# Substitutions in a minibinder against a tick sulfotransferase domain-containing protein

Target, a sulfotransferase domain-containing protein from Rhipicephalinae: MDTHAYRDVGGVWMHKFFHEDNIRASMQFLPRPDDVIVATFPKCGTKWMQYIVCSILTSGTPPSSPAEFMLASPYLEMMGIDAAQRTPKPLALMTHLPFDKLTFSEQAKYIYVARNPYDCCLSFYYFAKGLTPKACEDVSFEKFLQMFLKGKTFYGDYFDHLLSWYNRRHLSNLLFLTYEDLKKDTRSSVLRVADFLGTQHGQLLKSNEEDVFES

Starting minibinder, 67 residues: MTIEEKKEILKQRSDKKFLKEAGIEKDNEDDPKVLFVRFLAMMVLENVNFYLENGLFTFEQFLKSLQ

Here is the predicted structure of the unmutated complex.
């Protein structure tokens, strides 16, 4: 893989196509009260959690189209913090930054989703082949896995990223979940998210259970 | 048509649409501007695929939006 196409931005290993100003602005962004931040390493179930949060906060009427979904839950490092400050306010904000590289707010709520590294890497491999097919023409999954384990892909080392969030799972405004638990028992995981976002959300879900879990 | 065949058609049409709207005439993956646009298109496509896989949006509806 071509390592001169990457550089360090504020301690995070990023491809040069990422706009450095957006990355640095995302690192410095102080979330507002009631902002909900969905955080993952790339390819760990981000869309699913974003959709769940949107569904809960709209009482079961999530964005009706992919375009509305993108506006309702912007990816900060790519779309910039201006997307977070638009009116109406987004339902969720998404980041792939490690915990140590963002500005933490005690008044916001954070949800981190972890995924086993093999499945994460496999999903990441197919994403990379779609993005740079010529550069990946001779890259087997096994070769890509070695680069992933060395932290030579977007956002750097998977295990350092995971530990940065895991070591803070005791914080009252951080919910740590796994993609595997979300898949195994979706109902329980969604109820945990709803209660975390506010007890009224959990109570509403228990009284109207079928509507949210069908999504 | 299989889900995988639908996804490939959507990717090809989405890539073409996004590059055209960005004013990029040559698809050169060594150019950071092209990669940025392609990444944005892939993010949009991931949202579309999520909706399609979960029955939240039909393939025909999305093809119509890419015209």
């Amino acid at each position: 893989m071509d390592t001169h196409a990457y550089r360090d931005v504020g301690g995070v290993w990023m491809h040069k196509f990422f706009h450095e100003d957006n990355i640095r602005a995302s690192m410095q962004f102080l979330p507002r009260p009631d902002d909900v931040i969905v955080a993952t390493f790339p390819k760990c179930g981000t869309k699913w959690m974003q959709y769940i949060v949107c569904s809960i906060l709209t009482s079961g009427t999530p964005p009706s189209s992919p375009a509305e979904f993108m506006l309702a839950s912007p990816y900060l490092e790519m779309m910039g913090i201006d997307a977070a400050q638009r009116t109406p306010k987004p339902l969720a904000l998404m980041t792939h930054l490690p915990f140590d590289k963002l500005t933490f707010s005690e008044q916001a709520k954070y949800i981190y989703v972890a995924r086993n590294p093999y499945d994460c890497c496999l999903s990441f491999y197919y994403f990379a082949k779609g993005l740079t097919p010529k550069a990946c023409e001779d890259v087997s999954f096994e070769k890509f896995l070695q680069m992933f384990l060395k932290g030579k892909t977007f956002y750097g080392d998977y295990f350092d990223h995971l530990l940065s969030w895991y070591n803070r799972r005791h914080l009252s405004n951080l919910l740590f979940l796994t993609y595997e638990d979300l898949k195994k028992d979706t109902r329980s995981s969604v109820l945990r998210v709803a209660d975390f976002l506010g007890t009224q959300h959990g109570q509403l879900l228990k009284s109207n259970e079928e509507d949210v879990f069908e999504s | 048509m299989t889900i995988e065949e639908k996804k490939e058609i959507l990717k090809q049409r989405s890539d073409k649409k996004f590059l055209k709207e960005a004013g990029i005439e040559k698809d050169n993956e060594d150019d950071p501007k092209v990669l940025f646009v392609r990444f944005l298109a892939m993010m949009v496509l991931e949202n579309v695929n999520f909706y399609l896989e979960n029955g939240l949006f039909t393939f025909e509806q999305f093809l119509k939006s890419l015209q």

The binder meets the target mainly through its second helix. Early in that helix, binder F39 sits among the largely hydrophobic target residues F17, F18, Y75, M78, F127, L131 and F154. The later turns pass target K43, K47 and Y51 and the stretch from P63 to M70, while the preceding binder loop reaches target T132, K134 and A135.

All structures and binding changes described here are computational predictions, not experimental observations. Each round is compared with the parent sequence, the best design up to that point.

## 1. F57R

Predicted binding deteriorates sharply after F57R. Binder F57 lies in a loop against target P66, and the arginine variant cannot be placed reliably. Positive charge may be unwelcome at a site that includes target lysines, though no modelled contact confirms this. The parent sequence is kept.

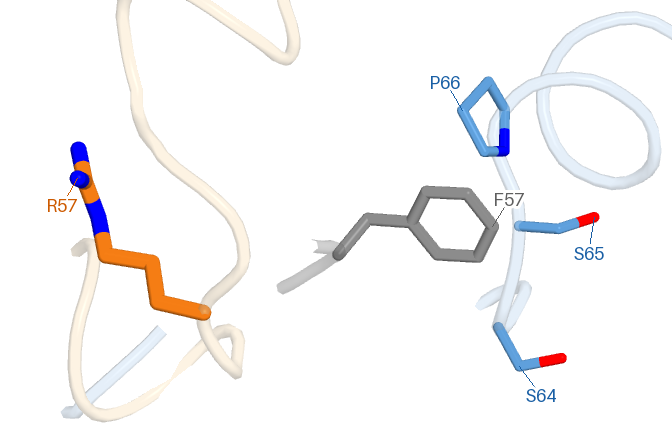
F57R overlaid on the parent's pose near target S64, S65 and P66, with the old side chain gray, the new one orange and target residues blue. Here and below, any dashes link polar atoms that lie close in one sampled model; the discussion ignores those that don't recur across predictions.

## 2. V44I

The V44I variant's computed affinity is maintained. At this helix 2 position, valine and isoleucine both touch only target M70. The added carbon finds no new partner, and the substitution is not adopted.

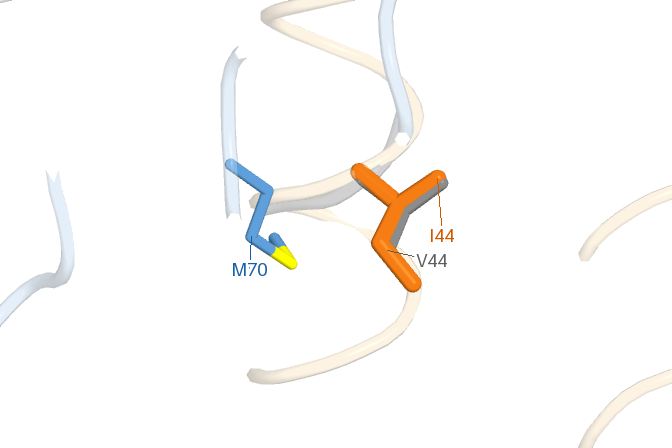
V44I beside target M70.

## 3. Y51I

In silico, Y51I should lower affinity. Binder Y51, late in helix 2, contacts target Y51, P63, S65, P66 and F69 and hydrogen-bonds to the P63 backbone. The variant has no dependable pose, but a short, branched side chain probably cannot span this surface. Tyrosine stays.

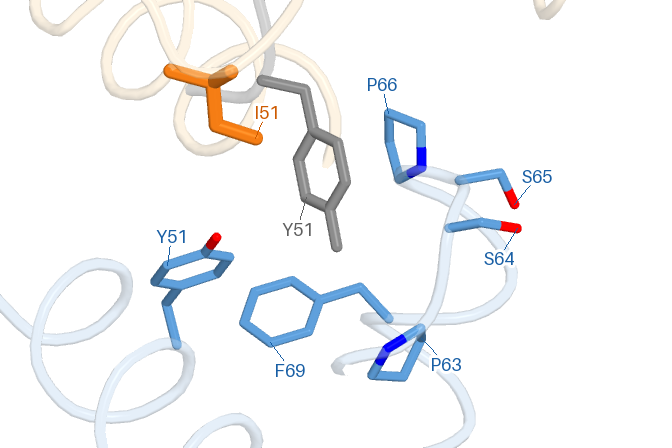
Binder Y51I with target Y51, P63, S64, S65, P66 and F69.

## 4. R38V

Were the binder to take on R38V, the expected result would be a large loss of binding. From helix 2, R38 lies against target L131 and hydrogen-bonds to its backbone. Valine lacks both the reach and a side-chain donor, a plausible cause, although the variant's placement is uncertain. Arginine is retained.

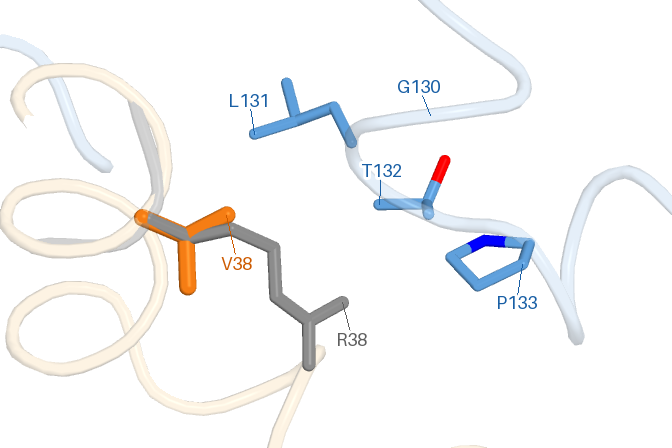
R38V near target G130, L131, T132 and P133.

## 5. P32V

Carrying P32V, the binder forms a modelled interaction that roughly matches that of the parent sequence. Near the start of helix 2, valine keeps proline's contact with target F17 and adds target K16. The addition brings no evident benefit, so proline remains.

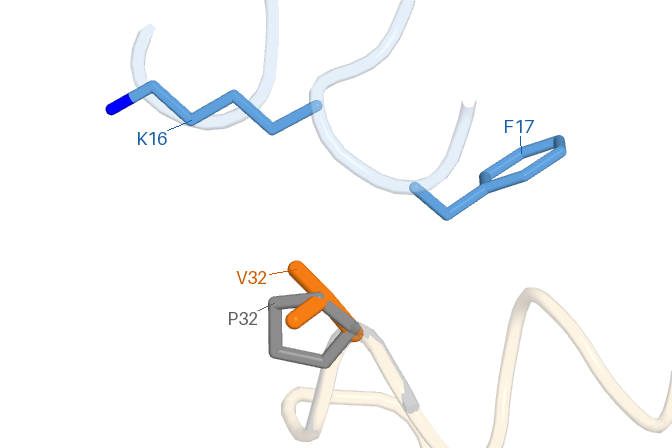
P32V beside target K16 and F17.

## 6. Y51F

With Y51F in place, predicted binding is about the same as for the parent sequence, which is kept. Phenylalanine preserves tyrosine's packing and adds target S64, while the hydrogen bond to target P63 disappears, as does binder K11's contact with target G130. Together with round 3, this suggests that the ring matters more than the hydroxyl.

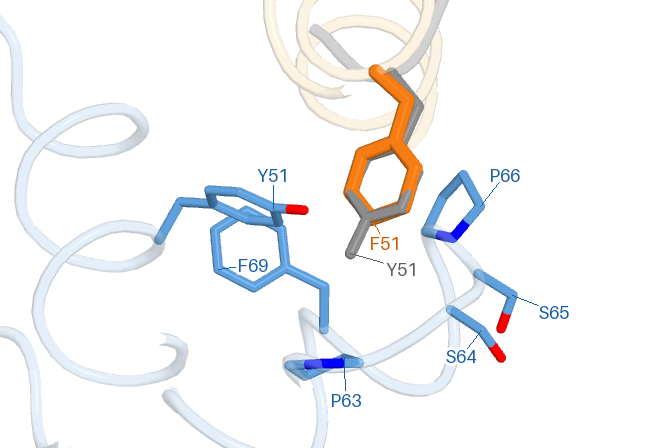
Binder Y51F with target Y51, P63, S64, S65, P66 and F69.

## 7. F39W

Computed binding deteriorates after F39W. Binder F39 occupies the hydrophobic pocket around target F17, Y75 and F127. The larger indole may not fit there, though no trustworthy pose is available to show a clash. The substitution is dropped.

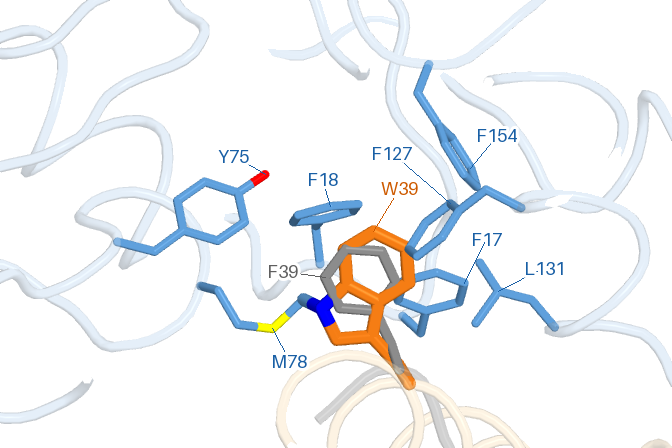
F39W among target F17, F18, Y75, M78, F127, L131 and F154.

## 8. F39L

The F39L variant's predicted affinity decreases. Its bound geometry is also unresolved, but leucine would probably fill the pocket less well and cannot make ring-to-ring contacts. With larger and smaller replacements both faring worse, phenylalanine appears well matched and stays.

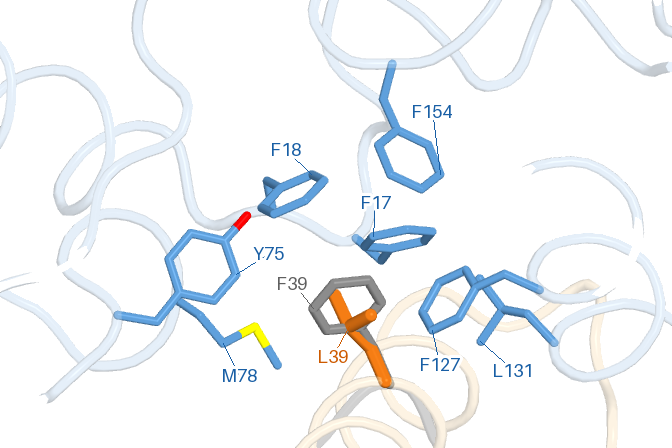
F39L among target F17, F18, Y75, M78, F127, L131 and F154.

## 9. L40Q and F57E

In silico, L40Q with F57E should raise affinity. In helix 2, Q40 rests against target M78, which leucine only grazed. Loop residue 57 trades target P66 for S65, and binder F39 loses contact with target L131. Neither substitution can be credited alone, but position 57 evidently need not be aromatic in this background. Both enter the parent sequence.

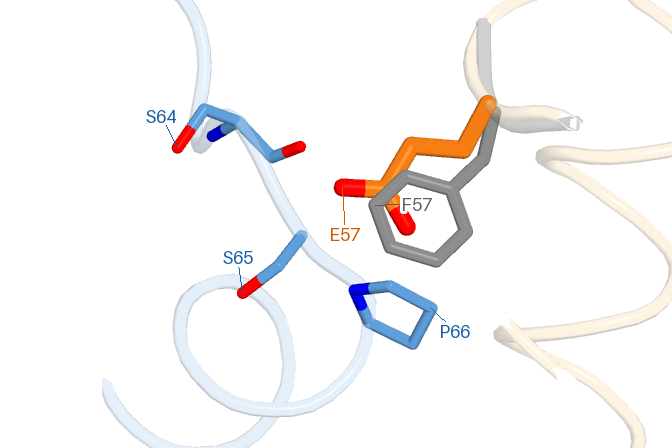
F57E near target S64, S65 and P66.

## 10. V44F

Adding V44F would improve predicted binding. In the current parent, V44 scarcely reaches target M70, whereas phenylalanine lies across target P66, A67 and M70. The ring seems to bridge a gap to this nonpolar patch that isoleucine was too short to fill. F44 is carried forward.

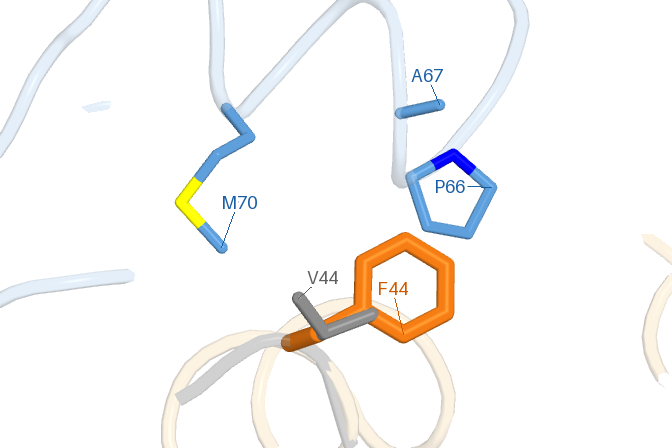
V44F with target P66, A67 and M70.

## 11. E57M

Carrying E57M, the binder forms a stronger modelled interaction than the parent sequence does. Glutamate now only brushes target S64, S65 and P66, while methionine settles against S65. A flexible, neutral chain may suit this uncharged surface because it sheds water more easily. M57 is adopted.

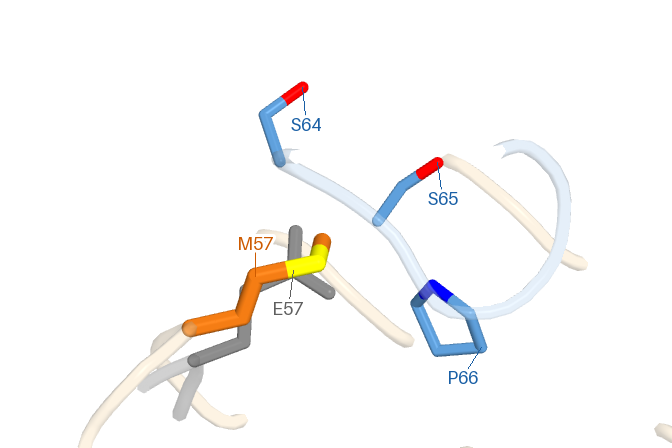
E57M near target S64, S65 and P66.

## 12. E46L

With E46L in place, computed binding is about the same as for the parent sequence. This helix 2 residue gives up a salt bridge to target K43 and touches target K47 instead, while binder F39 regains target L131. The packing may offset the lost charge pair, or that pair may contribute little. E46 stays.

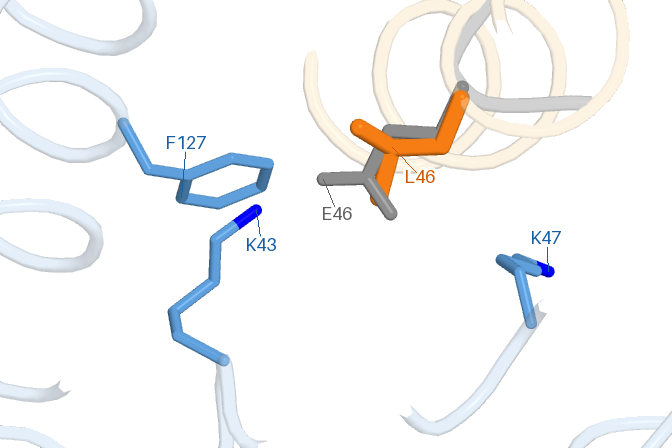
E46L with target K43, K47 and F127.

## 13. F36D

Predicted binding remains comparable after F36D. In helix 2, F36 contacts target F17, H19 and M78, whereas aspartate keeps only H19 and hydrogen-bonds to it. Binder P32 loses target F17, and binder R38 gains a hydrogen bond to the target G130 backbone and contact with L131. These changes may cancel out, and F36 is retained.

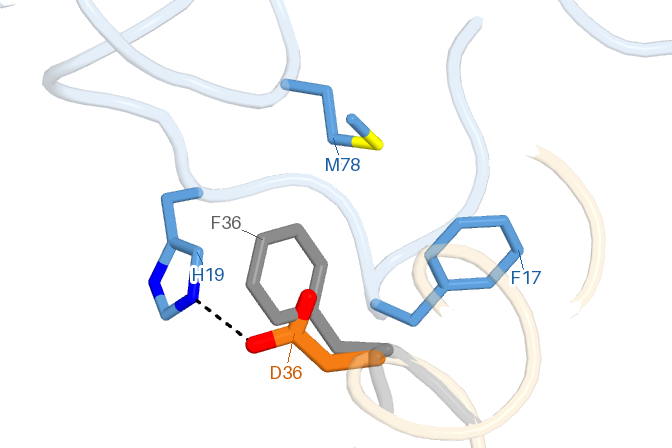
F36D with target F17, H19 and M78.

## 14. E46D

The E46D variant's expected affinity is maintained. The shorter acid still forms the salt bridge to target K43, and binder F50 picks up target K47. Position 46 thus tolerates both shortening and loss of charge. The parent sequence is unchanged.

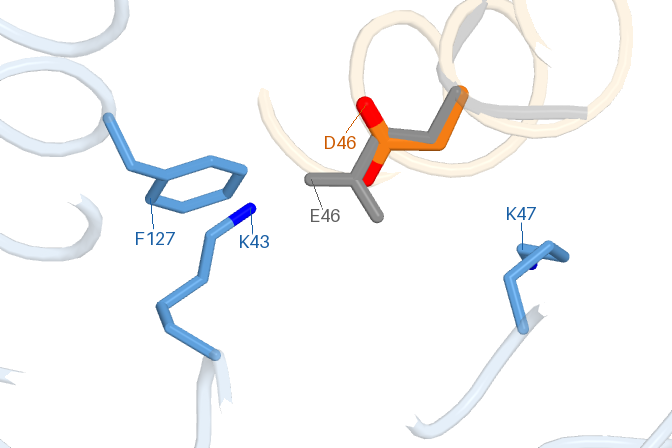
E46D with target K43, K47 and F127.

## 15. V48Y

In silico, V48Y should lower affinity. Either side chain touches target P66 from helix 2, but with tyrosine present, binder F44, one turn away, loses its own contact with that proline. The new ring probably crowds its neighbour, and valine is kept.

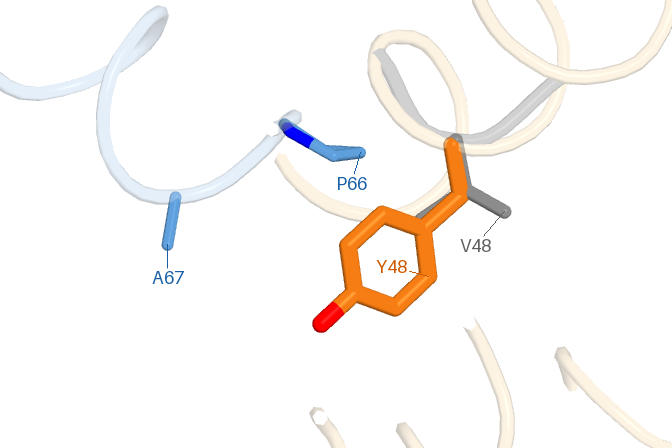
V48Y beside target P66 and A67.

## 16. D15I

Were the binder to take on D15I, the predicted result would be better binding. Neither residue makes a lasting target contact from this helix 1 position. Binder R38 gains a hydrogen bond to the target G130 backbone, and both R38 and F39 gain packing against target L131. Those contacts also appear without benefit in rounds 12 and 13, so they do not clearly explain the result; an indirect effect on the binder's fold is possible. I15 is carried forward.

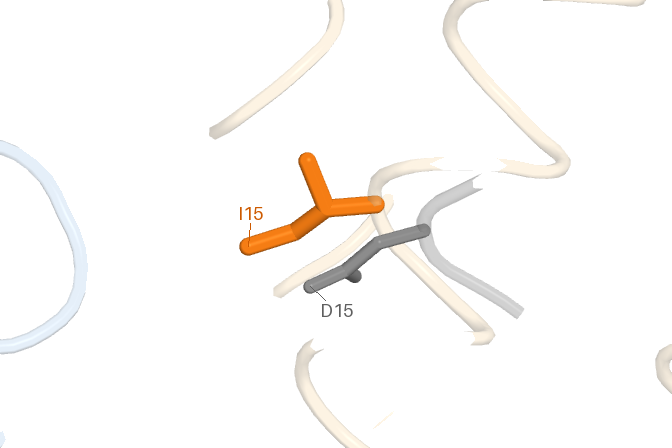
D15I, with no target residue close enough to be drawn.

## 17. E29M and L35F

Carrying E29M and L35F, the binder forms a far weaker modelled interaction than the parent sequence does. Loop residue E29 contacts target T132 and K134 and hydrogen-bonds to the backbone of K134 and A135, whereas methionine touches only target P133. In helix 2, F35 keeps target F17 and gains H15 but loses L131 and T132. Both substitutions appear to loosen the hold on the same target segment, and their effects cannot be separated. Neither is kept.

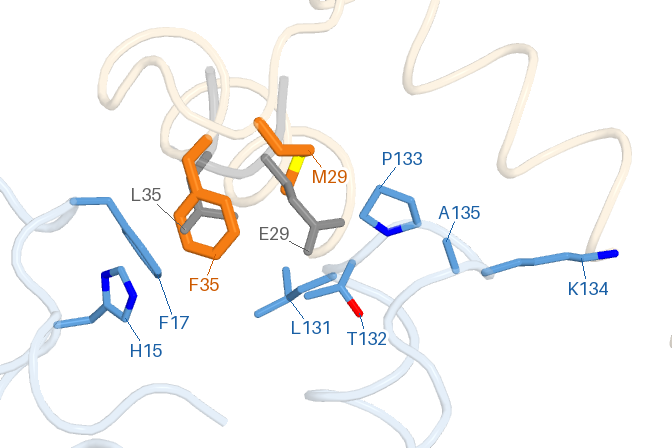
E29M and L35F with target H15, F17, L131, T132, P133, K134 and A135.

## 18. F62S

With F62S in place, predicted binding is stronger than for the parent sequence. F62, in helix 3, touches target P66, while serine makes no persistent target contact and binder M57 loses target S65. These losses do not explain the gain, although removing the ring might ease crowding around target P66. S62 is adopted.

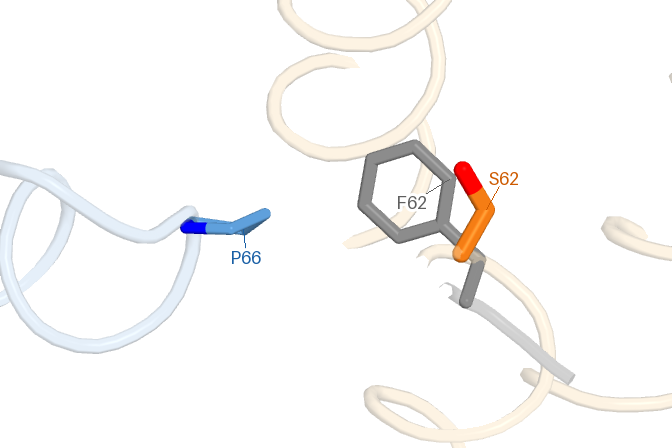
F62S near target P66.

## Final design

The best design overall comes from round 18 and differs from the start by D15I, L40Q, V44F, F57M and F62S. Its predicted binding is far better than that of the starting design, and its interface is modelled with confidence.

Final sequence: MTIEEKKEILKQRSIKKFLKEAGIEKDNEDDPKVLFVRFQAMMFLENVNFYLENGLMTFEQSLKSLQ

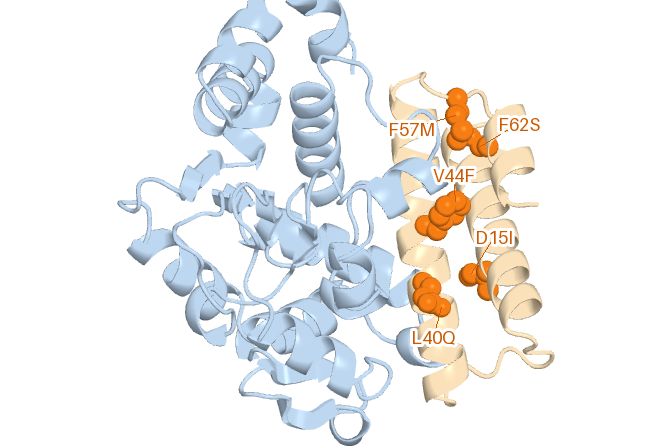
The final complex, with the target pale blue, the binder pale orange and side chains that differ from the start as orange spheres.

## What this target wants from a binder

The predictions favor a helix that presents well-fitted aromatic rings: phenylalanine at binder position 39 for the hydrophobic pocket, phenylalanine at 44 across target P66, A67 and M70, and tyrosine or phenylalanine at 51. They also favor keeping the hold on target G130 to A135, through the hydrogen bonds of binder R38 and through E29 and L35, which are tested only as a pair.

Elsewhere on the binder, the predictions prefer methionine at 57, isoleucine at 15 and serine at 62, the last two without steady target contact. Glutamine at 40 is supported only alongside a change at 57. Positions 32, 36 and 46 tolerate the replacements tried.

The changes to avoid, on predicted binding, are arginine at 57, valine at 38, tryptophan or leucine at 39, isoleucine at 51, a bulky tyrosine at 48 next to F44, and E29M combined with L35F.